# Swapping side chains on a nanobody aimed at a FeoA-like protein

The starting design was a 123-residue nanobody (VHH) with no well-defined seat on its target in the prediction. That target was a ferrous iron transporter FeoA-like domain-containing protein from Bacillota, and the sequence used may be just one domain of it.

Target: MNQHPIPLNQLPIGQKANITTISSDGRIKRRMHDLGLIDGTEIKPLYKSPAGNPVAYLIRGAVIALRSDISENIIVSLS

Starting nanobody: EVQLLESGGGEVQPGGSLRLSCAASGFTFSSYPMSWYRQAPGKQREWVSTILTDGETYYAESVKGRFTISRDNAKNTLYLQMSSLRAEDTAVYYCARLEEPDGYEIAIVERVWGQGTLVTVKP

The predicted pose of the binder on its target:
């Protein structure tokens, strides 16, 4: 099992990873779960906004932008 | 004013090929990432492929090696070359313009869609 967890906002563009932990709470966590961001979900950063934040991610067939203050609370493991 | 119009769908035998086109108008085509999606009857819409403004391409695992996304910025047209088609590829195919993400905590960036073109793979 690959054991190199990092915050999602440190994942390089184009690199696949799987969600292992979401430490956000309340409204934000509920919204993430509604969009399919749950443990085990594969995620890949696709491109950055011109300022570098937020970043667009491929998640369960949708492209979703996440700000870094959201993505820092999502821990992923590389495959 | 912004419009995406898919074409090129049709009936094809398994193992066959089709090329889908998406004509774009009303915006600066070269400035936006573009994607293809598909929806089979009774299923949720699923992502197929994305091409970025710099030409980098990404594919769903189910189509990798069989489908090729491309764009012609001079003609404002997005393409999907499909080969080795299977019954499971039967769906309505949609192109989508992806928005630049800006400022939102969590935002769905697929804001502009075409009307779709039907691909049917039959034995």
């Amino acid at each position: 099992m690959n054991q190199h967890p990092i915050p999602l906002n440190q994942l390089p563009i184009g690199q696949k990873a799987n969600i292992t932990t979401i430490s956000s709470d309340g409204r934000i966590k509920r919204r993430m779960h509604d969009l399919g961001l749950i443990d085990g979900t594969e995620i890949k950063p696709l491109y950055k906004s011109p300022a570098g934040n937020p970043v667009a991610y491929l998640i369960r067939g949708a492209v979703i932008a996440l700000r870094s203050d959201i993505s820092e609370n999502i821990i992923v493991s590389l495959s | 004013e912004v419009q995406l119009l898919e074409s090129g769908g049709g009936e094809v035998q398994p193992g066959g090929s089709l090329r889908l086109s998406c004509a774009a108008s009303g915006f600066t085509f070269s400035s936006y990432p573009m994607s293809w999606y598909r929806q089979a009857p009774g299923k949720q819409r699923e992502w197929v492929s994305t091409i970025l403004t710099d030409g980098e391409t990404y594919y769903a695992e189910s189509v990798k090696g069989r489908f090729t996304i491309s764009r012609d910025n001079a003609k404002n047209t997005l393409y999907l070359q499909m080969s080795s088609l299977r019954a499971e590829d039967t769906a309505v195919y949609y192109c989508a313009r992806l928005e630049e993400p800006d400022g939102y905590e969590i935002a769905i960036v697929e804001r502009v869609w075409g009307q779709g073109t039907l691909v049917t793979v039959k034995p």

Every structure and outcome here was computed, and none was measured. Residues are numbered sequentially along each chain, not by an antibody scheme, and the CDRs are the nanobody's binding loops. Each variant was made from the best design so far, the baseline, and compared with it. Swaps were always in the binder, and were dropped unless described as kept.

1. G103Y put tyrosine in place of a CDR3 glycine that had no reliable contacts. Predicted affinity increased, and the swap was kept. The nanobody now took a defined position, with its Tyr103 against target Asn53 and Arg67. A ring offers a broad face to such side chains, and may have provided an anchor that glycine could not.

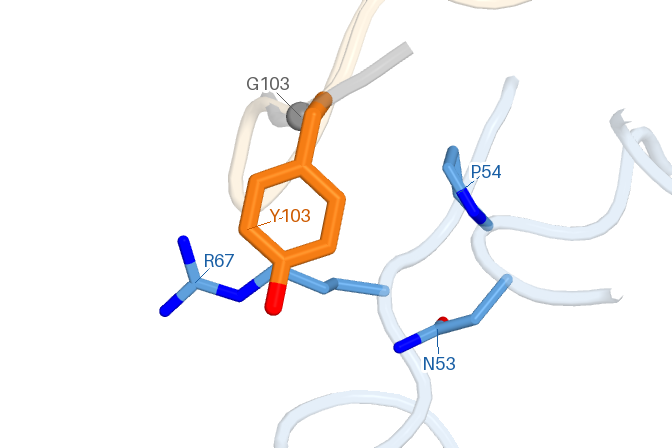
G103Y beside target Asn53, Pro54 and Arg67, with the old side chain in gray, the new one in orange and target residues in blue. Only one of the repeated predictions is pictured each time, with dashes for its possible hydrogen bonds; some don't hold up in repeat predictions, and the text doesn't count them.

2. E99Y/Y103G changed CDR3 Glu99, which had a backbone hydrogen bond to target Tyr47, and removed the ring lying on target Asn53 and Arg67. The variant scored below the baseline. It could no longer be placed reliably, so a tyrosine at 99 apparently did not substitute for one at 103.

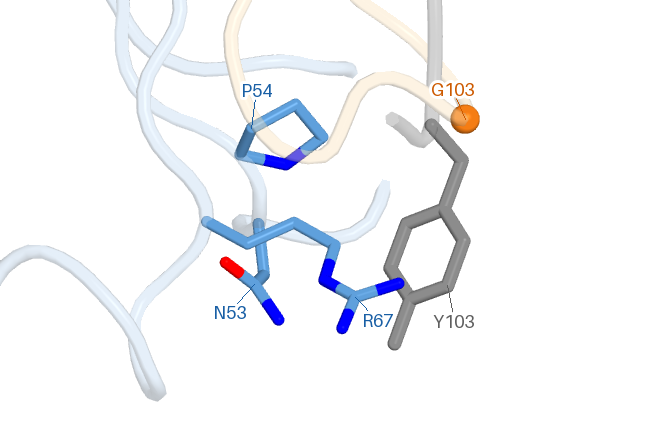
Y103G with target Asn53, Pro54 and Arg67.

3. I106N replaced a CDR3 isoleucine nestled against target Arg31, Leu66 and Ile70. Predicted affinity was lower, and the binding geometry became uncertain. Asparagine is similar in size, but its polar amide was probably a poor match for this largely greasy patch.

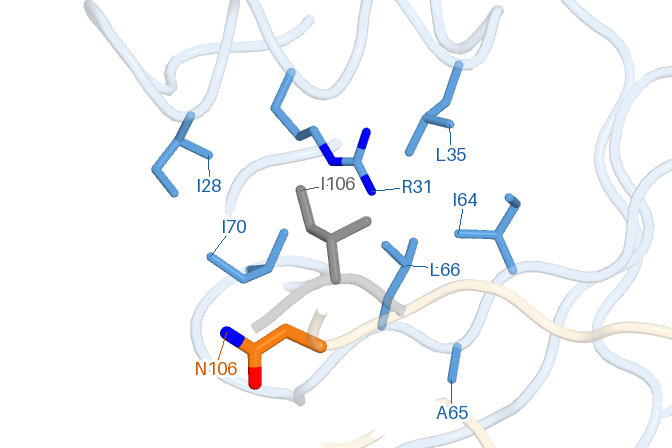
I106N laid onto the earlier design's pose, near target Arg31, Leu66 and Ile70.

4. L98A shortened a CDR3 leucine that rested on target Tyr47. The result was a poorer predicted binder with no settled position. Alanine's lone methyl group likely could not cover the ring as leucine had.

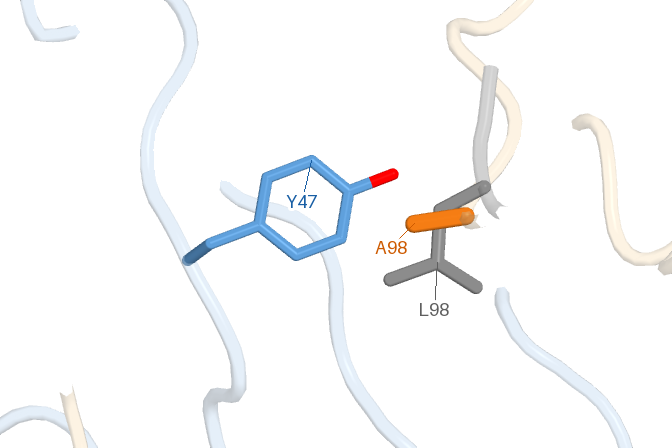
L98A laid onto the earlier design's pose, beside target Tyr47.

5. L52I exchanged a CDR2 leucine, also touching target Tyr47, for its isomer. This variant scored above the baseline and replaced it. Ile52 kept that contact and added target Pro50. Target Tyr47 also gained binder Tyr58 as a partner, while losing its contact with binder Pro101 and its hydrogen bond with binder Glu99. Moving the branch nearer the backbone may have improved the local fit.

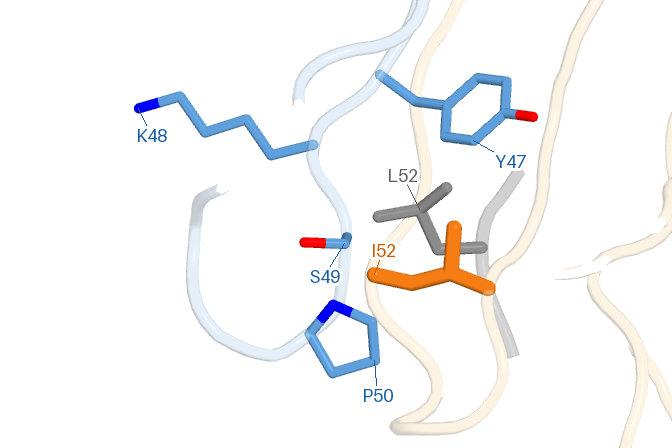
L52I with target Tyr47, Lys48, Ser49 and Pro50.

6. I108M gave CDR3 a longer, unbranched side chain where isoleucine met target Leu35. Predicted affinity decreased sharply. Met108 lay against target Ala62 instead, and contacts changed elsewhere: binder Pro33, Trp47 and Tyr58 found new partners, but binder Thr50 and Tyr58 left target Tyr47, and binder Arg111 lost its hydrogen bond to target Gly61. Both side chains are hydrophobic, so shape seems to have mattered.

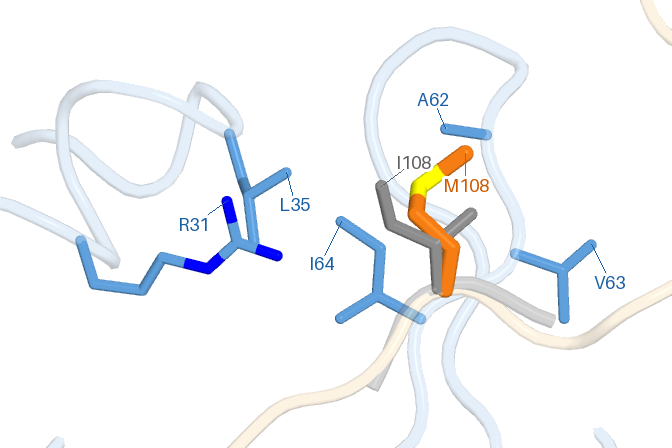
I108M among target residues including Leu35, Ala62 and Ile64.

7. Y58R/E105S altered two loops. In CDR2, Tyr58 had touched target Ile13 and Tyr47. In CDR3, Glu105 had formed a salt bridge with target Arg27, paired backbones with target Arg67, and leaned on that residue and target Ile28 and Ile70. Predicted affinity was far lower, with no dependable docking. Losing the ring, the negative charge or both could have been responsible.

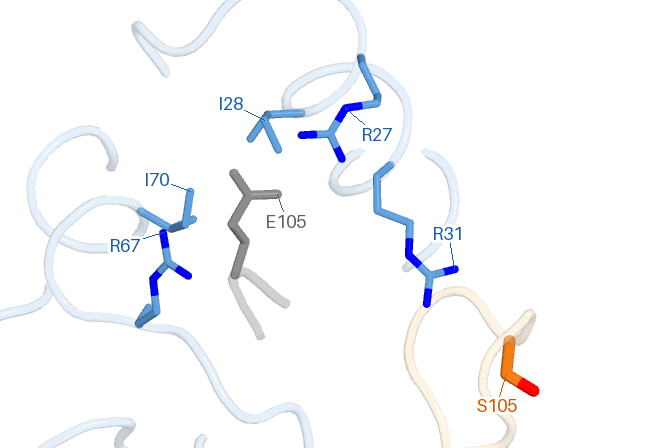
E105S laid onto the earlier design's pose, near target Arg27, Ile28, Arg67 and Ile70.

8. V109W enlarged a CDR3 valine that sat on target Val63 and Ala65 and shared a backbone hydrogen bond with the former. The variant scored far below the baseline and lacked a clear binding mode. Tryptophan was probably too bulky for a spot where the two backbones ran so close.

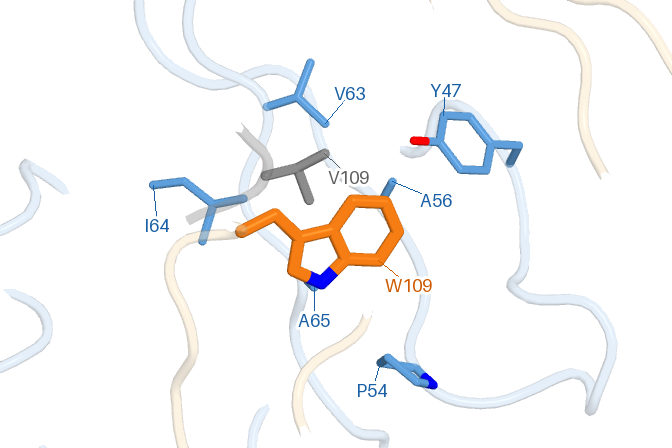
V109W with nearby target residues including Tyr47, Val63 and Ala65.

9. I52L/V109I restored leucine where Ile52 touched target Tyr47 and Pro50, and added a carbon to the valine on target Val63 and Ala65. This was a much poorer predicted binder, and its placement was unreliable. No contacts were available to explain so large an effect from such conservative swaps.

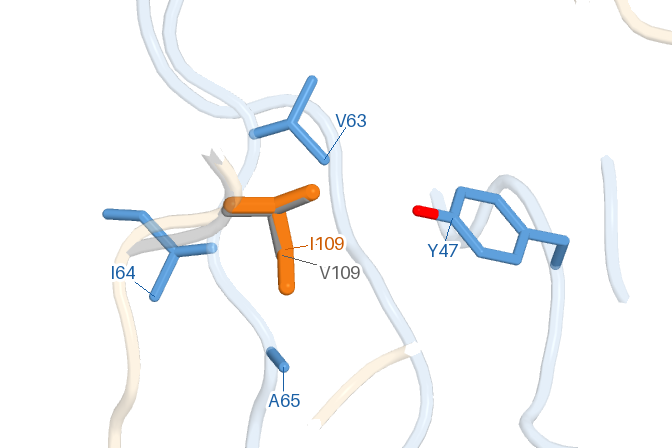
V109I beside target Tyr47, Val63, Ile64 and Ala65.

10. L98G/Y103G removed the CDR3 side chains that met target Tyr47 and target Asn53 and Arg67, respectively. Predicted affinity decreased steeply, and no convincing complex emerged. Besides offering little to pack with, the glycines may have left the loop too flexible.

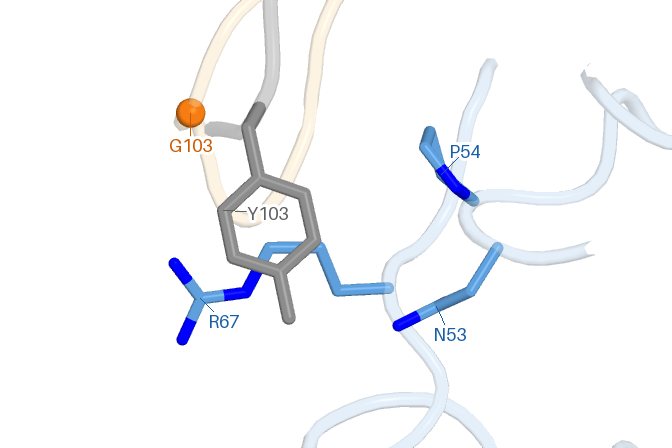
Y103G near target Asn53, Pro54 and Arg67.

11. P101A/R111Q changed a CDR3 proline touching target Ala65, along with an arginine that lay on target Val63 and hydrogen-bonded to the backbone of target Gly61. The pair scored well below the baseline, leaving the orientation unresolved. Proline's stiffness or arginine's reach may have been missed, but the two effects could not be separated.

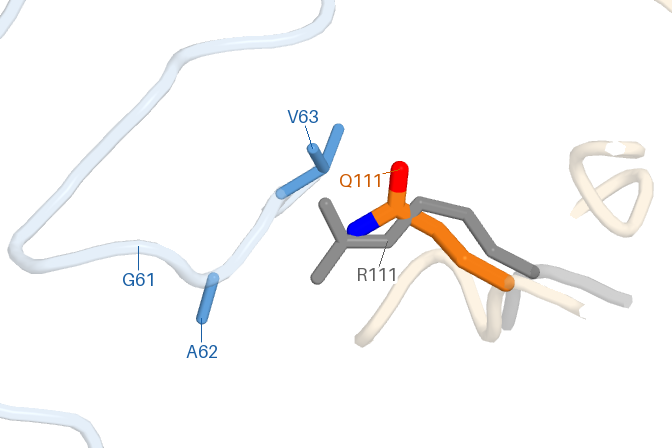
R111Q with target Gly61, Ala62 and Val63.

12. V109I, now alone, lengthened the valine on target Val63 and Ala65. Predicted affinity was higher, and the swap joined the baseline. Ile109 preserved the packing and the backbone hydrogen bond. Elsewhere, binder Pro33 reached target Tyr47, binder Trp47 met target Gly14, and binder Glu99 regained its bond to target Tyr47. A little extra bulk with the same branching may have seated the loop better. The loss in variant 9 therefore probably came from I52L or from the combination.

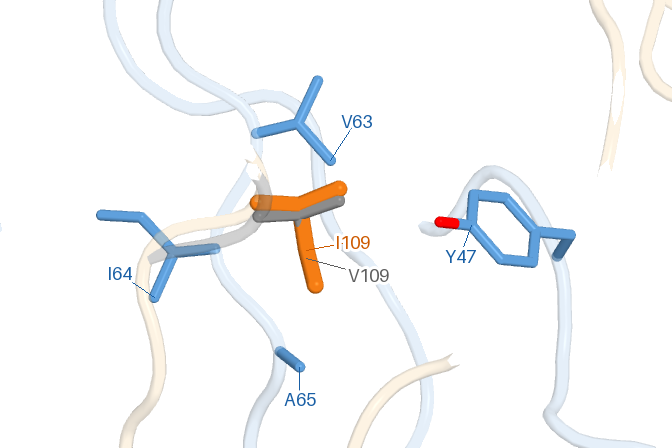
V109I with target Tyr47, Val63, Ile64 and Ala65.

13. Y103G by itself took away the ring that now lay against target Pro54 and Arg67. Predicted affinity was much lower. Gly103 only grazed target Pro54. Binder Glu110 picked up target Ala62 and Val63, but binder Trp47, Glu100 and Pro101 parted from target Gly14, Pro50 and Ala65, respectively. This isolated the tyrosine's value and suggested that it steadied more than its own corner.

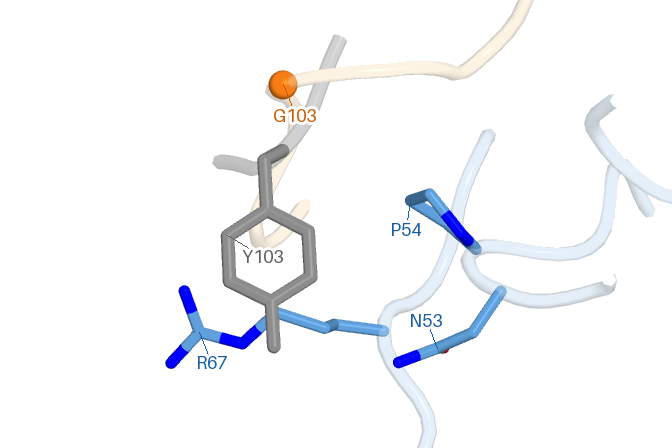
Y103G beside target Asn53, Pro54 and Arg67.

14. Y104V/I109P replaced a CDR3 tyrosine that just brushed target Arg67 and the isoleucine on target Val63 and Ala65. The variant was a far poorer predicted binder, without a trustworthy pose. Proline lacks a backbone NH and could have broken the pairing with target Val63, although Y104V may also have contributed.

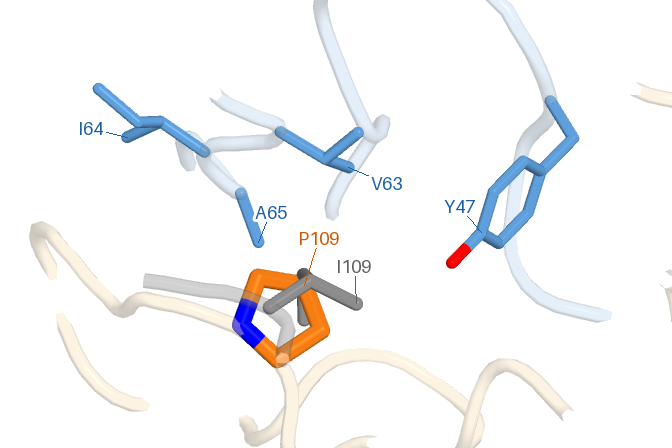
I109P with target Tyr47, Val63, Ile64 and Ala65.

15. E105I put a hydrophobic residue in place of the glutamate that bridged to target Arg27, paired backbones with target Arg67 and touched target Ile70. Predicted affinity decreased greatly. Ile105 kept none of this and merely skimmed target Ala65, while binder Tyr103 lost target Arg67 and binder Trp47 lost target Gly14. An acid likely suited this arginine-rich edge and helped hold the backbone in place.

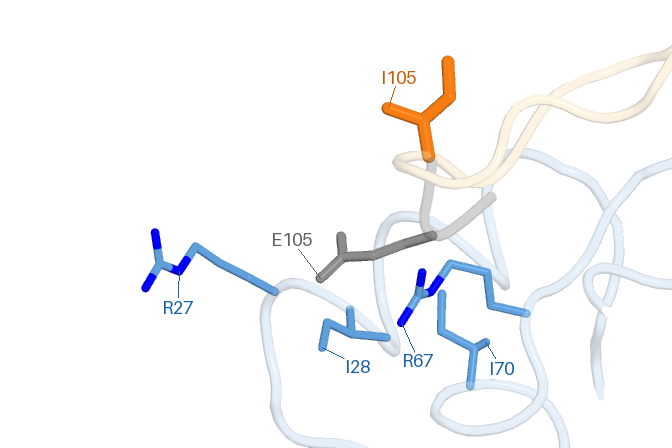
E105I among target Arg27, Ile28, Arg67 and Ile70.

16. Y58L substituted leucine for the CDR2 tyrosine spanning target Ile13 and Tyr47. It scored far below the baseline. Leu58 still touched target Ile13, but met target Leu46 instead of Tyr47. The longer, flatter aromatic side chain was perhaps needed to reach the target's ring.

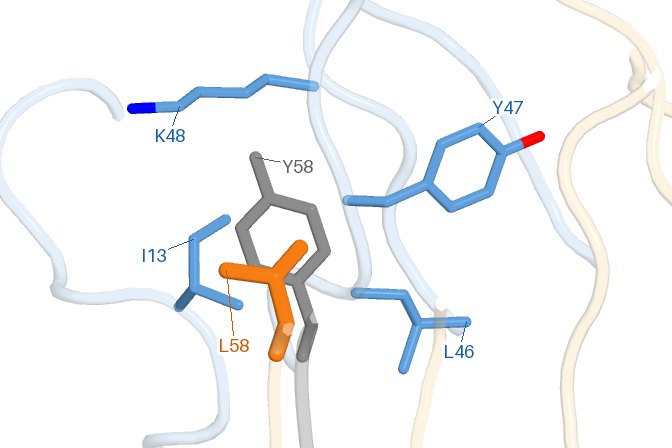
Y58L with target Ile13, Leu46, Tyr47 and Lys48.

17. I106Y/I109K changed two CDR3 isoleucines, the first against target Arg31, Leu66 and Ile70 and the second against target Val63 and Ala65. Predicted affinity was far lower, and the nanobody had no definite placement. Crowding by tyrosine and a lysine charge on a nonpolar surface were both plausible causes.

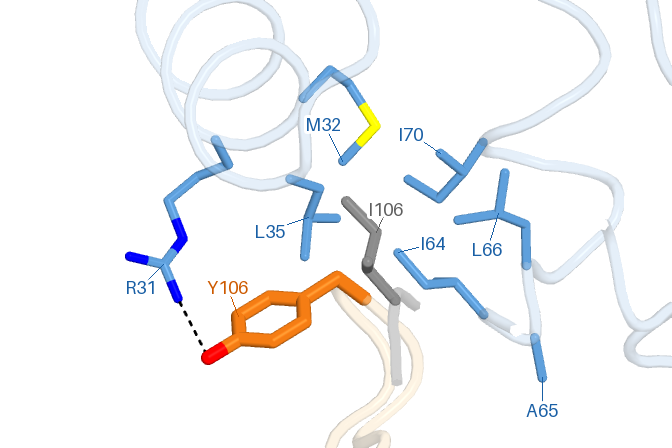
I106Y among target residues including Arg31, Leu35, Leu66 and Ile70.

18. L98A again trimmed the leucine on target Tyr47, this time with binder Ile52 and Ile109 present. It gave a much poorer predicted binder. Ala98 scarcely reached the ring, and binder Trp47, Pro101 and Tyr103 lost target Gly14, Ala65 and Arg67, respectively. The leucine seemed to support the interface well beyond its own contact.

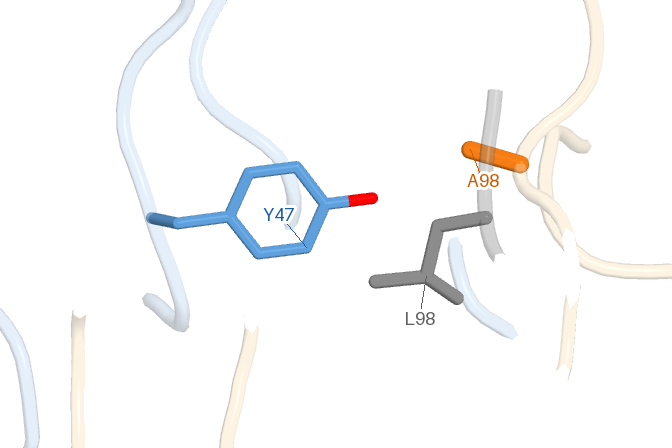
L98A beside target Tyr47.

19. P33I/D102G replaced a CDR1 proline resting on target Tyr47 and a CDR3 aspartate in glancing contact with target Pro54. Predicted affinity increased, and both swaps were kept. Ile33 still lay on target Tyr47, Gly102 remained at the fringe of target Pro54, and binder Glu99 lost its backbone hydrogen bond. The contacts did not explain the gain, and neither swap was tested alone.

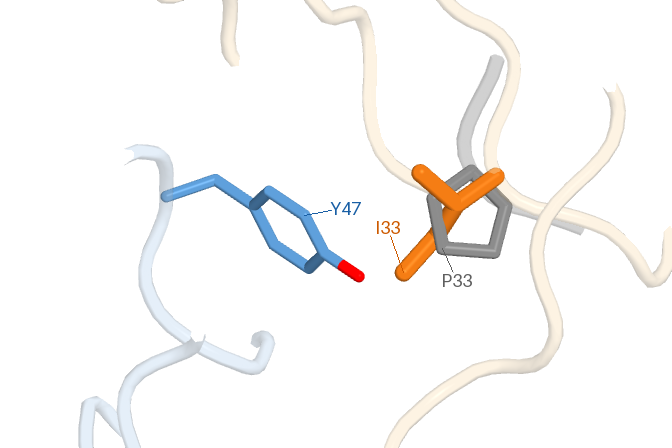
P33I beside target Tyr47.

The best design overall was variant 19, carrying P33I/L52I/D102G/G103Y/V109I. Its predicted affinity was far higher than that of the start, and its interface was modelled with confidence.

Final nanobody: EVQLLESGGGEVQPGGSLRLSCAASGFTFSSYIMSWYRQAPGKQREWVSTIITDGETYYAESVKGRFTISRDNAKNTLYLQMSSLRAEDTAVYYCARLEEPGYYEIAIIERVWGQGTLVTVKP

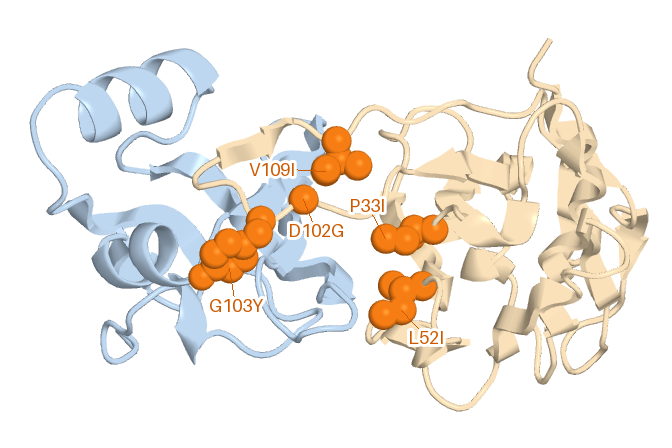
The whole final complex, with the target in pale blue, the binder in pale orange and side chains that differ from the start as orange spheres.

The predictions favored a binder that laid CDR3 alongside the target's backbone, with binder Glu105, Ala107 and Ile109 hydrogen-bonded to target Arg67, Ala65 and Val63, respectively. Branched hydrophobic side chains suited this stretch: Ile106 on target Leu66 and Ile70, Ile108 on target Leu35, and Ile109 on target Val63 and Ala65. At one end, the models preferred a ring at binder position 103 and an acid at 105, whose salt bridge had moved from target Arg27 to Arg67 in the final design. At the other, binder Arg111 bonded to the backbone of target Gly61, though it was never changed alone.

They also favored surrounding target Tyr47, here with binder Ile33, Thr50, Ile52, Tyr58, Leu98 and Pro101. Single swaps supported isoleucine at 52, tyrosine at 58 and leucine at 98. The binder changes to avoid, by these predictions, were shrinking 98 or 103, giving up the ring at 58 or the acid at 105, making 106 polar, and putting methionine at 108 or tryptophan at 109. Proline and lysine at 109 were also suspect, though each was tried only alongside another swap.